# Side-chain replacements in an antibody Fv against a cyanobacterial DUF1016 protein

Target, a DUF1016 domain-containing protein from Cyanophyceae (possibly a single domain): MSKLEPRPSSTLFQEIRDLIDQARQRTAIAVNAELTLLYWQVGQRIHTQILQGDRATYGRQIINTLSAQLTEVYGKGWSKRQLHQCVQFAIAFPELQIVHN

Starting Fv: VH: DVQLQESGPSLVKPSQTLSLTCSVTGDPDGDLAVSWIRKFPGNRLEYMGFVNYAGTTYYNPSLKSRISITRDTSKNQYYLDLNSVTTEDTATYYCANNSGYYWGQGTLVTVSA VL: DIVLTQSPATLSVTPGNSVSLSCRASQSVLSSLHWYQQKSHESPRLLIKYAKELVSGIPSRFSGSGSGTDFTLSINSVETEDFGMYFCQQSFSLPRTFGGGTKLEIK

A model of the two together, with the target as the first chain:
Amino acid sequence: MSKLEPRPSSTLFQEIRDLIDQARQRTAIAVNAELTLLYWQVGQRIHTQILQGDRATYGRQIINTLSAQLTEVYGKGWSKRQLHQCVQFAIAFPELQIVHN
Amino acid sequence: DVQLQESGPSLVKPSQTLSLTCSVTGDPDGDLAVSWIRKFPGNRLEYMGFVNYAGTTYYNPSLKSRISITRDTSKNQYYLDLNSVTTEDTATYYCANNSGYYWGQGTLVTVSA
Amino acid sequence: DIVLTQSPATLSVTPGNSVSLSCRASQSVLSSLHWYQQKSHESPRLLIKYAKELVSGIPSRFSGSGSGTDFTLSINSVETEDFGMYFCQQSFSLPRTFGGGTKLEIK
């Protein structure tokens, strides 16, 4: 009797399918993590500029101007509301941790 | 034109609190954000912190809990308190607006027994 | 903290010649780097903001360049009033930090 089991084709197929599925999941997680990091970094940069501004009106002017400029270059997704949300995100999480599942 | 001027003692004993005032004139809005900066012997500059138009403060972690920056909006004055000073706190102290356009003349504070 | 390294520490120049002062950041500060001049017994004077923007009232012989980690202050045809200390300062992250300075002196 052989000490090794025969290598059936179904076992190899399952191993390759698992590798493919794991790679697809890691890619989706990586994209979401990058977008989360981007929004956090955008919020941090805006917040740090507002904190260091000379006067109260400066912060609103920065967000309005930045929203218009980013929308011109990148299109939808950079409204004033979305930039405010980025700022609130950065304030809530001073050090970003991204947990993978 | 905005003008800033530091005032306070020029000599402080170790373990005491260093207290300085920055008086701001020519600021009709009365909401200027002000930073404190010090220059050590040997030309090293250190950013100490600020208080902004919303009353939000930031302190350099190197100063830990020894520093307090406050303001009195009715007097247009800004205050620096540095607790438990040592001779290593001997420096010229400046106040400036956060963008760095306007600086006080600086005040030399010597910490000596 | 972001460390700013200025070089050279001392720069000797004959008036009329041009010079360049270097500031290198330990990590990217994008364009949030500013240049100050400080003469003896005076307060710092802002020359260049955001790497390249000349401050109103500053002579056009001053210019700034760079982004990220490597920055340069250039003085075209140095005048006698230009001698003194020059500091770079970053506002990208808190705490703001200054470079160690470059002393510009007459030769």

The site centred on the target loop G53–D54–R55 and flanking helical residues, including R45, L51, Q52 and A56. The heavy chain surrounded the loop, while the light chain faced R45, Q49 and Q52. Numbering is sequential along each chain, and residues not marked heavy or light belong to the target.

All structures and outcomes were computed from predicted interfaces, and none was measured. Each round started from the parent sequence, the best design up to that point.

## Round 1: light S32D

With S to D at light position 32, the Fv was predicted to grip the target about as tightly as the parent sequence. This CDR-L1 serine had only grazed R45, whereas aspartate formed a salt bridge with it. The cost of stripping water from the charges may have cancelled the gain, and serine was retained.

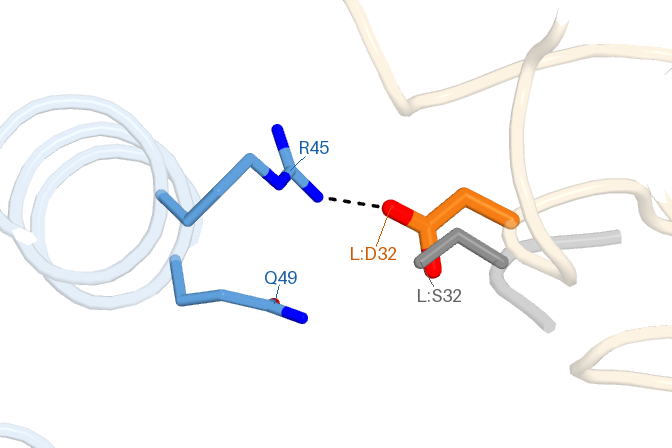
Light S32D with target R45 and Q49, showing the old side chain in gray, the new one in orange and target residues in blue. Here and below, any dashes link polar atoms that lie close in one sampled model; the description keeps to bonds found in a majority of the models.

## Round 2: heavy Y53R and N97R

The affinity of the variant with Y to R at heavy position 53 and N to R at heavy position 97 was estimated to be far below the parent's. In CDR-H2, heavy Y53 had hydrogen-bonded to the I50 backbone and lain against G53 through A56. In CDR-H3, heavy N97 had hydrogen-bonded to D54. Arginines might have crowded the loop or repelled R55, but no reliable pose emerged to show this. Both were discarded.

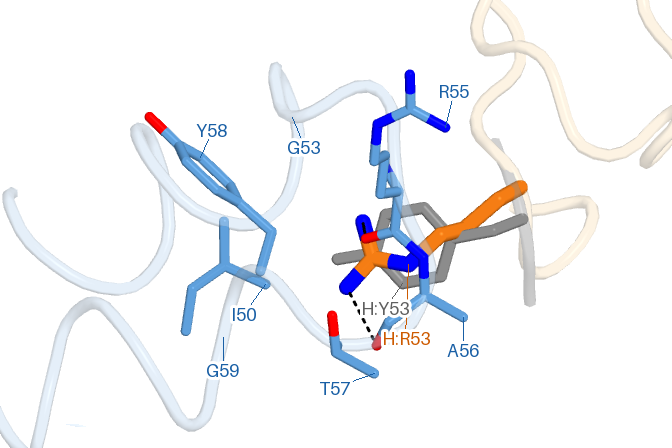
Heavy Y53R with target I50, G53 and R55 through G59.

## Round 3: heavy D27Q, D31W and F50W

Three heavy-chain replacements, D to Q at position 27, D to W at position 31 and F to W at position 50, came out far behind the parent in predicted affinity. Both CDR-H1 aspartates had formed salt bridges with R55, and heavy F50 had rested against L51. The variant could not be placed with confidence, so lost charge pairing and added bulk both remained plausible causes. None was kept.

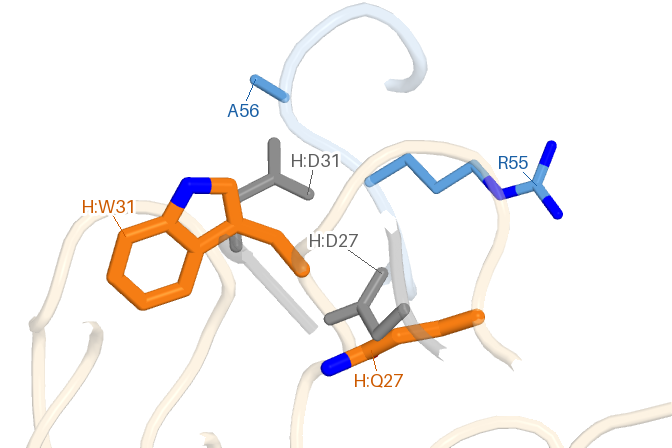
Heavy D31W and D27Q with target R55 and A56.

## Round 4: heavy N98H and light Y50L

If tested, N to H at heavy position 98 with Y to L at light position 50 would be expected to fall behind the parent. Heavy N98 had packed against Q52 and hydrogen-bonded to its backbone, a role that a rigid ring might fill poorly. Light Y50, in CDR-L2, had made a hydrogen bond to Q49 that leucine cannot supply. The new contacts were uncertain, and the pair was dropped.

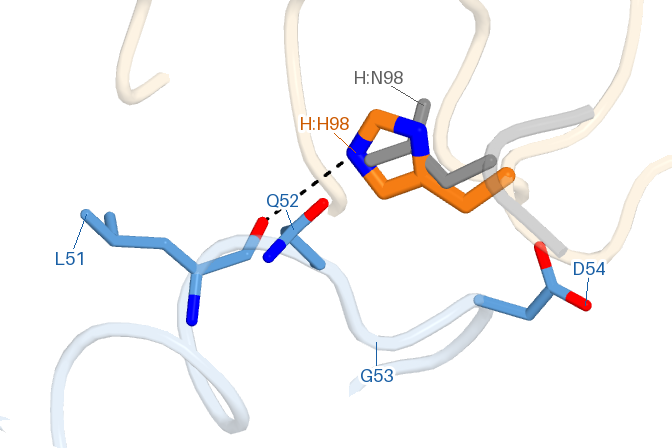
Heavy N98H with target L51, Q52, G53 and D54.

## Round 5: heavy T56I, heavy N98G and light S91A

The mutant combining T to I at heavy position 56, N to G at heavy position 98 and S to A at light position 91 had diminished predicted binding. Heavy T56 had touched L51, and light S91 had bonded to Q52 through its own backbone. Glycine removed the heavy N98 amide, a possible shared cause with round 4, although no dependable pose supported this inference. The parent stood.

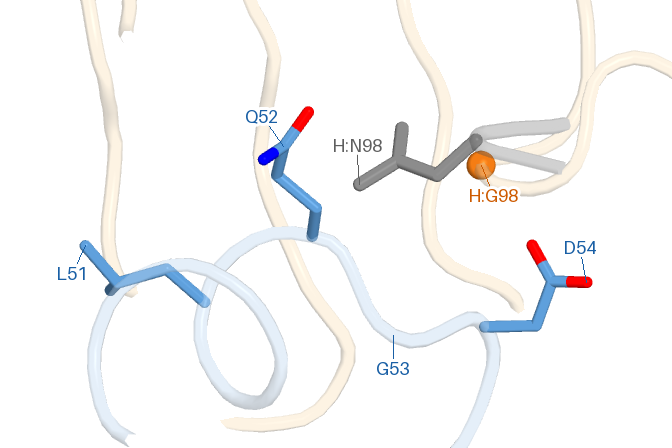
Heavy N98G, laid onto the earlier design's pose, with target L51, Q52, G53 and D54.

## Round 6: heavy D31Y and light Y50F

Modelling D to Y at heavy position 31 with Y to F at light position 50 appeared to impair binding severely. The replacements removed a carboxylate that had paired with R55 and the hydroxyl that had reached Q49. No convincing pose was found, and both were rejected. As in round 3, a large loss accompanied an aromatic residue at heavy position 31, suggesting that R55 favored an acidic partner there.

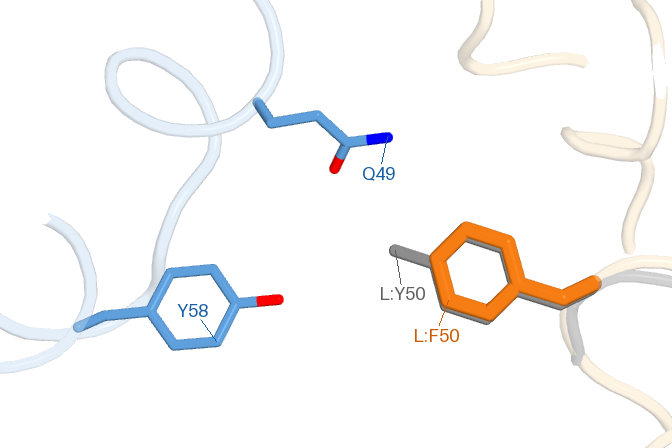
Light Y50F, laid onto the earlier design's pose, with target Q49 and Y58.

## Round 7: heavy A33S and light Y50G

With A to S at heavy position 33 and Y to G at light position 50, the Fv was predicted to grip more tightly than the parent. The CDR-H1 serine kept alanine's packing and backbone bond with D54 and added hydrogen bonds to the G53 and D54 backbone. A small hydroxyl group is well suited to such exposed peptide groups. Light G50 made no lasting contact, while packing against Q52 shifted from light R96 to heavy F50.

Neither replacement was isolated, but the Q49 bond was evidently dispensable here, so its loss seemed an unlikely sole explanation for rounds 4 and 6. Both replacements entered the parent sequence.

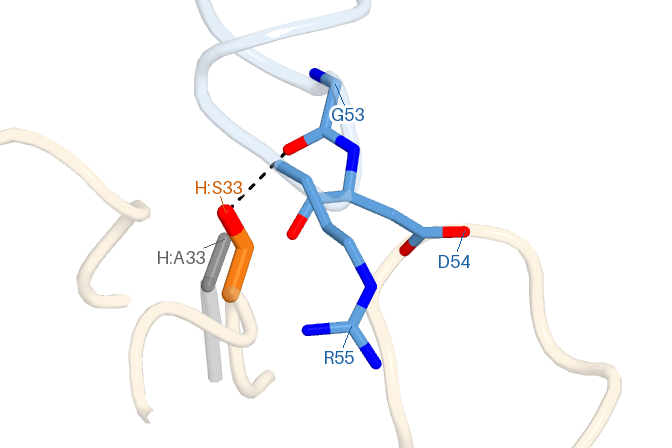
Heavy A33S with target G53, D54 and R55.

## Round 8: heavy S99A

The affinity of the variant with S to A at heavy position 99 was estimated to exceed the parent's. In CDR-H3, alanine kept the backbone bond to D54 and traded serine's side-chain hydrogen bond for packing. Heavy L32 gained contact with R55, and heavy N98 stopped packing against Q52. D54 had other polar partners, which may have made the hydroxyl expendable. Alanine was carried forward.

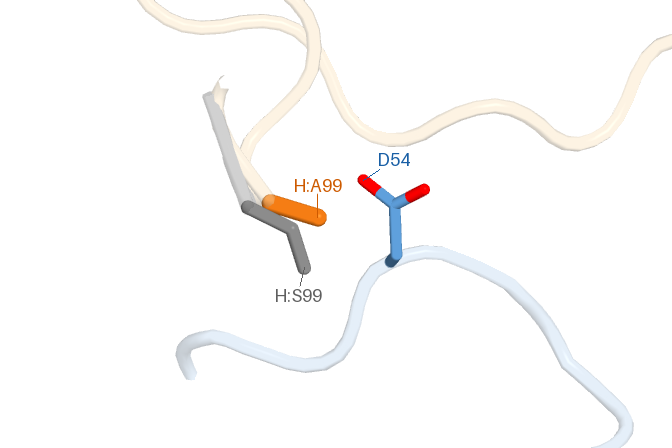
Heavy S99A with target D54.

## Round 9: heavy Y53E and light L94H

Set against the parent, Y to E at heavy position 53 with L to H at light position 94 came out far behind in predicted affinity. The tyrosine had covered G53, R55, A56 and G59, and the CDR-L3 leucine had lain against Q52. The variant's pose was unresolved, but glutamate probably could not reproduce the ring's broad contact, even with the positive R55 nearby. Neither replacement was kept.

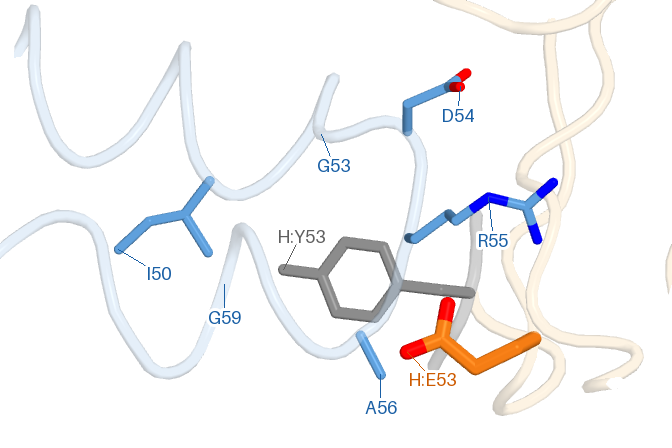
Heavy Y53E, laid onto the earlier design's pose, with target I50, G53 through A56 and G59.

## Round 10: heavy N52D and light F92L

In a test, N to D at heavy position 52 with F to L at light position 92 would be expected to trail the parent by a wide margin. Heavy N52, in CDR-H2, had hydrogen-bonded to the L51 backbone, and aspartate lacks its donor group. Light F92, in CDR-L3, had packed against R45, and aromatic rings suit arginine well. Either loss could have mattered, but the variant gave no trustworthy pose and was set aside.

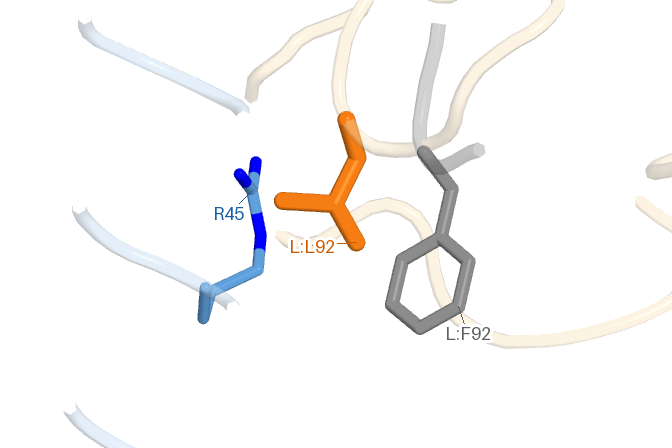
Light F92L with target R45.

## Round 11: heavy Y53M

The single mutant, Y to M at heavy position 53, had greatly diminished predicted binding. Methionine offered neither a hydroxyl for the I50 backbone nor a flat ring to cover the loop, and its placement was uncertain. With rounds 2 and 9, this suggested that neither charge nor a flexible hydrophobic chain could stand in for tyrosine, which was retained.

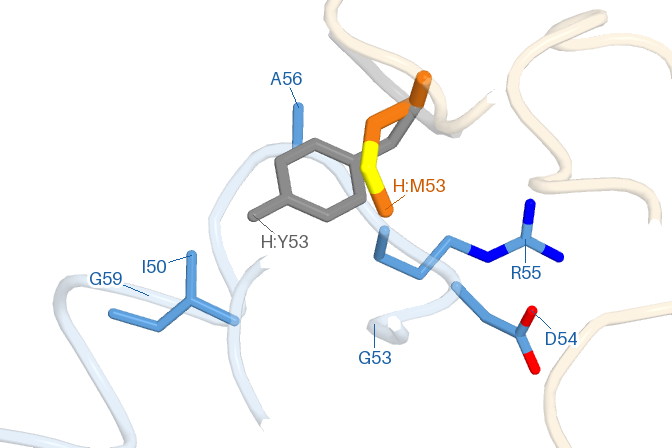
Heavy Y53M with target I50, G53 through A56 and G59.

## Round 12: heavy T56I

Modelled alone, T to I at heavy position 56 appeared to leave binding essentially unaffected. The CDR-H2 threonine only brushed L51 in this parent, whereas isoleucine packed against it, apparently to little benefit. This hinted that the loss in round 5 lay with the other replacements, though the parent had since changed. Threonine stayed.

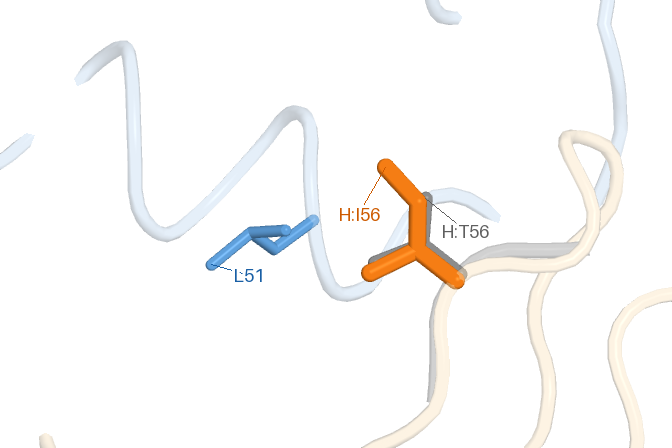
Heavy T56I with target L51.

## Round 13: light S91I and L94R

With S to I at light position 91 and L to R at light position 94, the Fv was predicted to grip more loosely than the parent. Isoleucine preserved the backbone bond to Q52, while arginine packed against L51 instead of Q52. Heavy T56 also gained packing with L51, but heavy A99 lost its packing with D54, and light S32 lost a hydrogen bond it had been making to R45. The larger CDR-L3 side chains may have shifted the fit, and both were dropped.

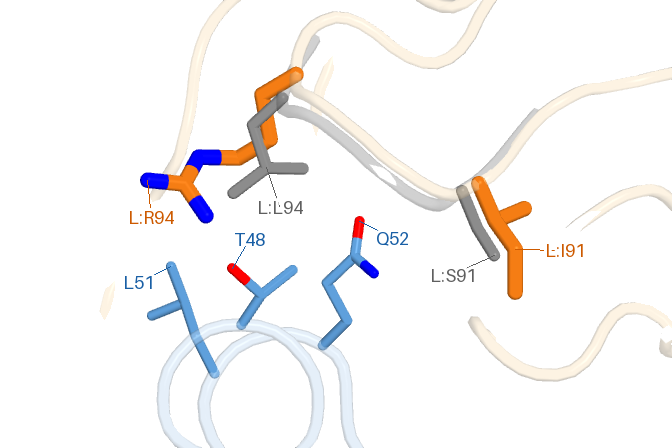
Light L94R and S91I with target T48, L51 and Q52.

## Round 14: heavy A99S, light V55E and light P95L

The affinity of the variant with A to S at heavy position 99, V to E at light position 55 and P to L at light position 95 was estimated to be higher than the parent's. Serine restored its hydrogen bond to D54, and heavy N98 packed against Q52 again. Neither light position held a steady target contact before or after, but light L94 moved from Q52 onto T48 and L51.

Since round 8 had favored alanine, the restored serine could not simply be credited. Removing the neighboring proline may have let light L94 settle differently, while the contacts revealed no role for light E55. All three were adopted.

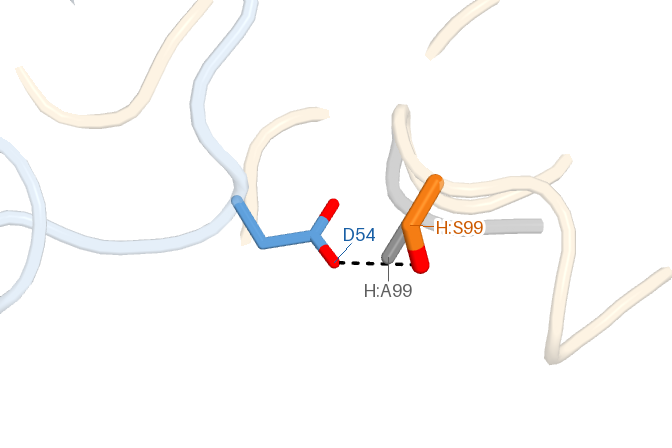
Heavy A99S with target D54.

## Round 15: heavy S33G

Replacing S with G at heavy position 33 came out behind the parent in predicted affinity. Glycine kept the backbone bond to D54 but lost the packing and the side-chain hydrogen bonds to the loop. Heavy N98 switched its hydrogen bond from the Q52 backbone to that of G53, and light L94 regained contact with Q52. The result supported a role for the serine side chain, which was kept.

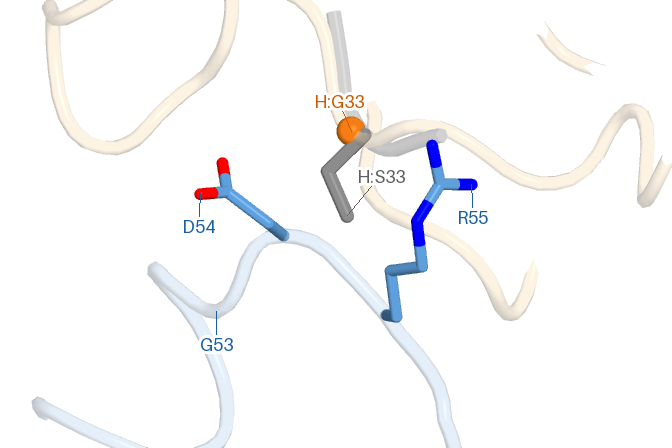
Heavy S33G with target G53, D54 and R55.

## The resulting design

The best design overall came from round 14: VH: DVQLQESGPSLVKPSQTLSLTCSVTGDPDGDLSVSWIRKFPGNRLEYMGFVNYAGTTYYNPSLKSRISITRDTSKNQYYLDLNSVTTEDTATYYCANNSGYYWGQGTLVTVSA VL: DIVLTQSPATLSVTPGNSVSLSCRASQSVLSSLHWYQQKSHESPRLLIKGAKELESGIPSRFSGSGSGTDFTLSINSVETEDFGMYFCQQSFSLLRTFGGGTKLEIK

It differed from the start by heavy A33S and light Y50G, V55E and P95L. Its predicted binding was far better, although the modelled interface was only moderately confident.

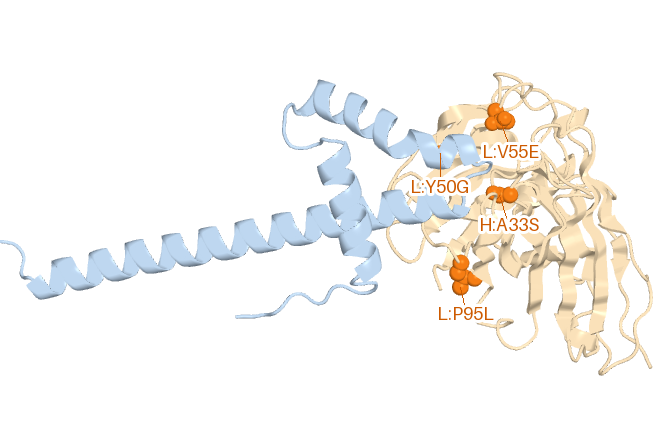
The whole final complex, with the target in pale blue, the binder in pale orange and side chains differing from the start as orange spheres.

## What the predictions favored at this site

The predictions favored a close, polar fit around the G53–R55 loop. Single replacements most clearly supported tyrosine at heavy position 53 and serine over glycine at heavy position 33. Combined replacements suggested, less directly, keeping heavy D27 and D31 opposite R55, the amides of heavy N52, N97 and N98 beside L51, D54 and Q52, and light F92 against R45. Heavy position 99 accepted alanine or serine, both bonding to D54 through the backbone. Along the helix, heavy F50 and light L94 supplied hydrophobic cover for L51, and light S91 and R96 hydrogen-bonded to Q52.

The models argued against replacing heavy Y53, and against combinations that put aromatic residues at heavy position 31 or bulkier ones at light positions 91 and 94. A salt bridge from light position 32 and extra packing from heavy position 56 brought no predicted advantage, and light position 50 did not need to reach Q49.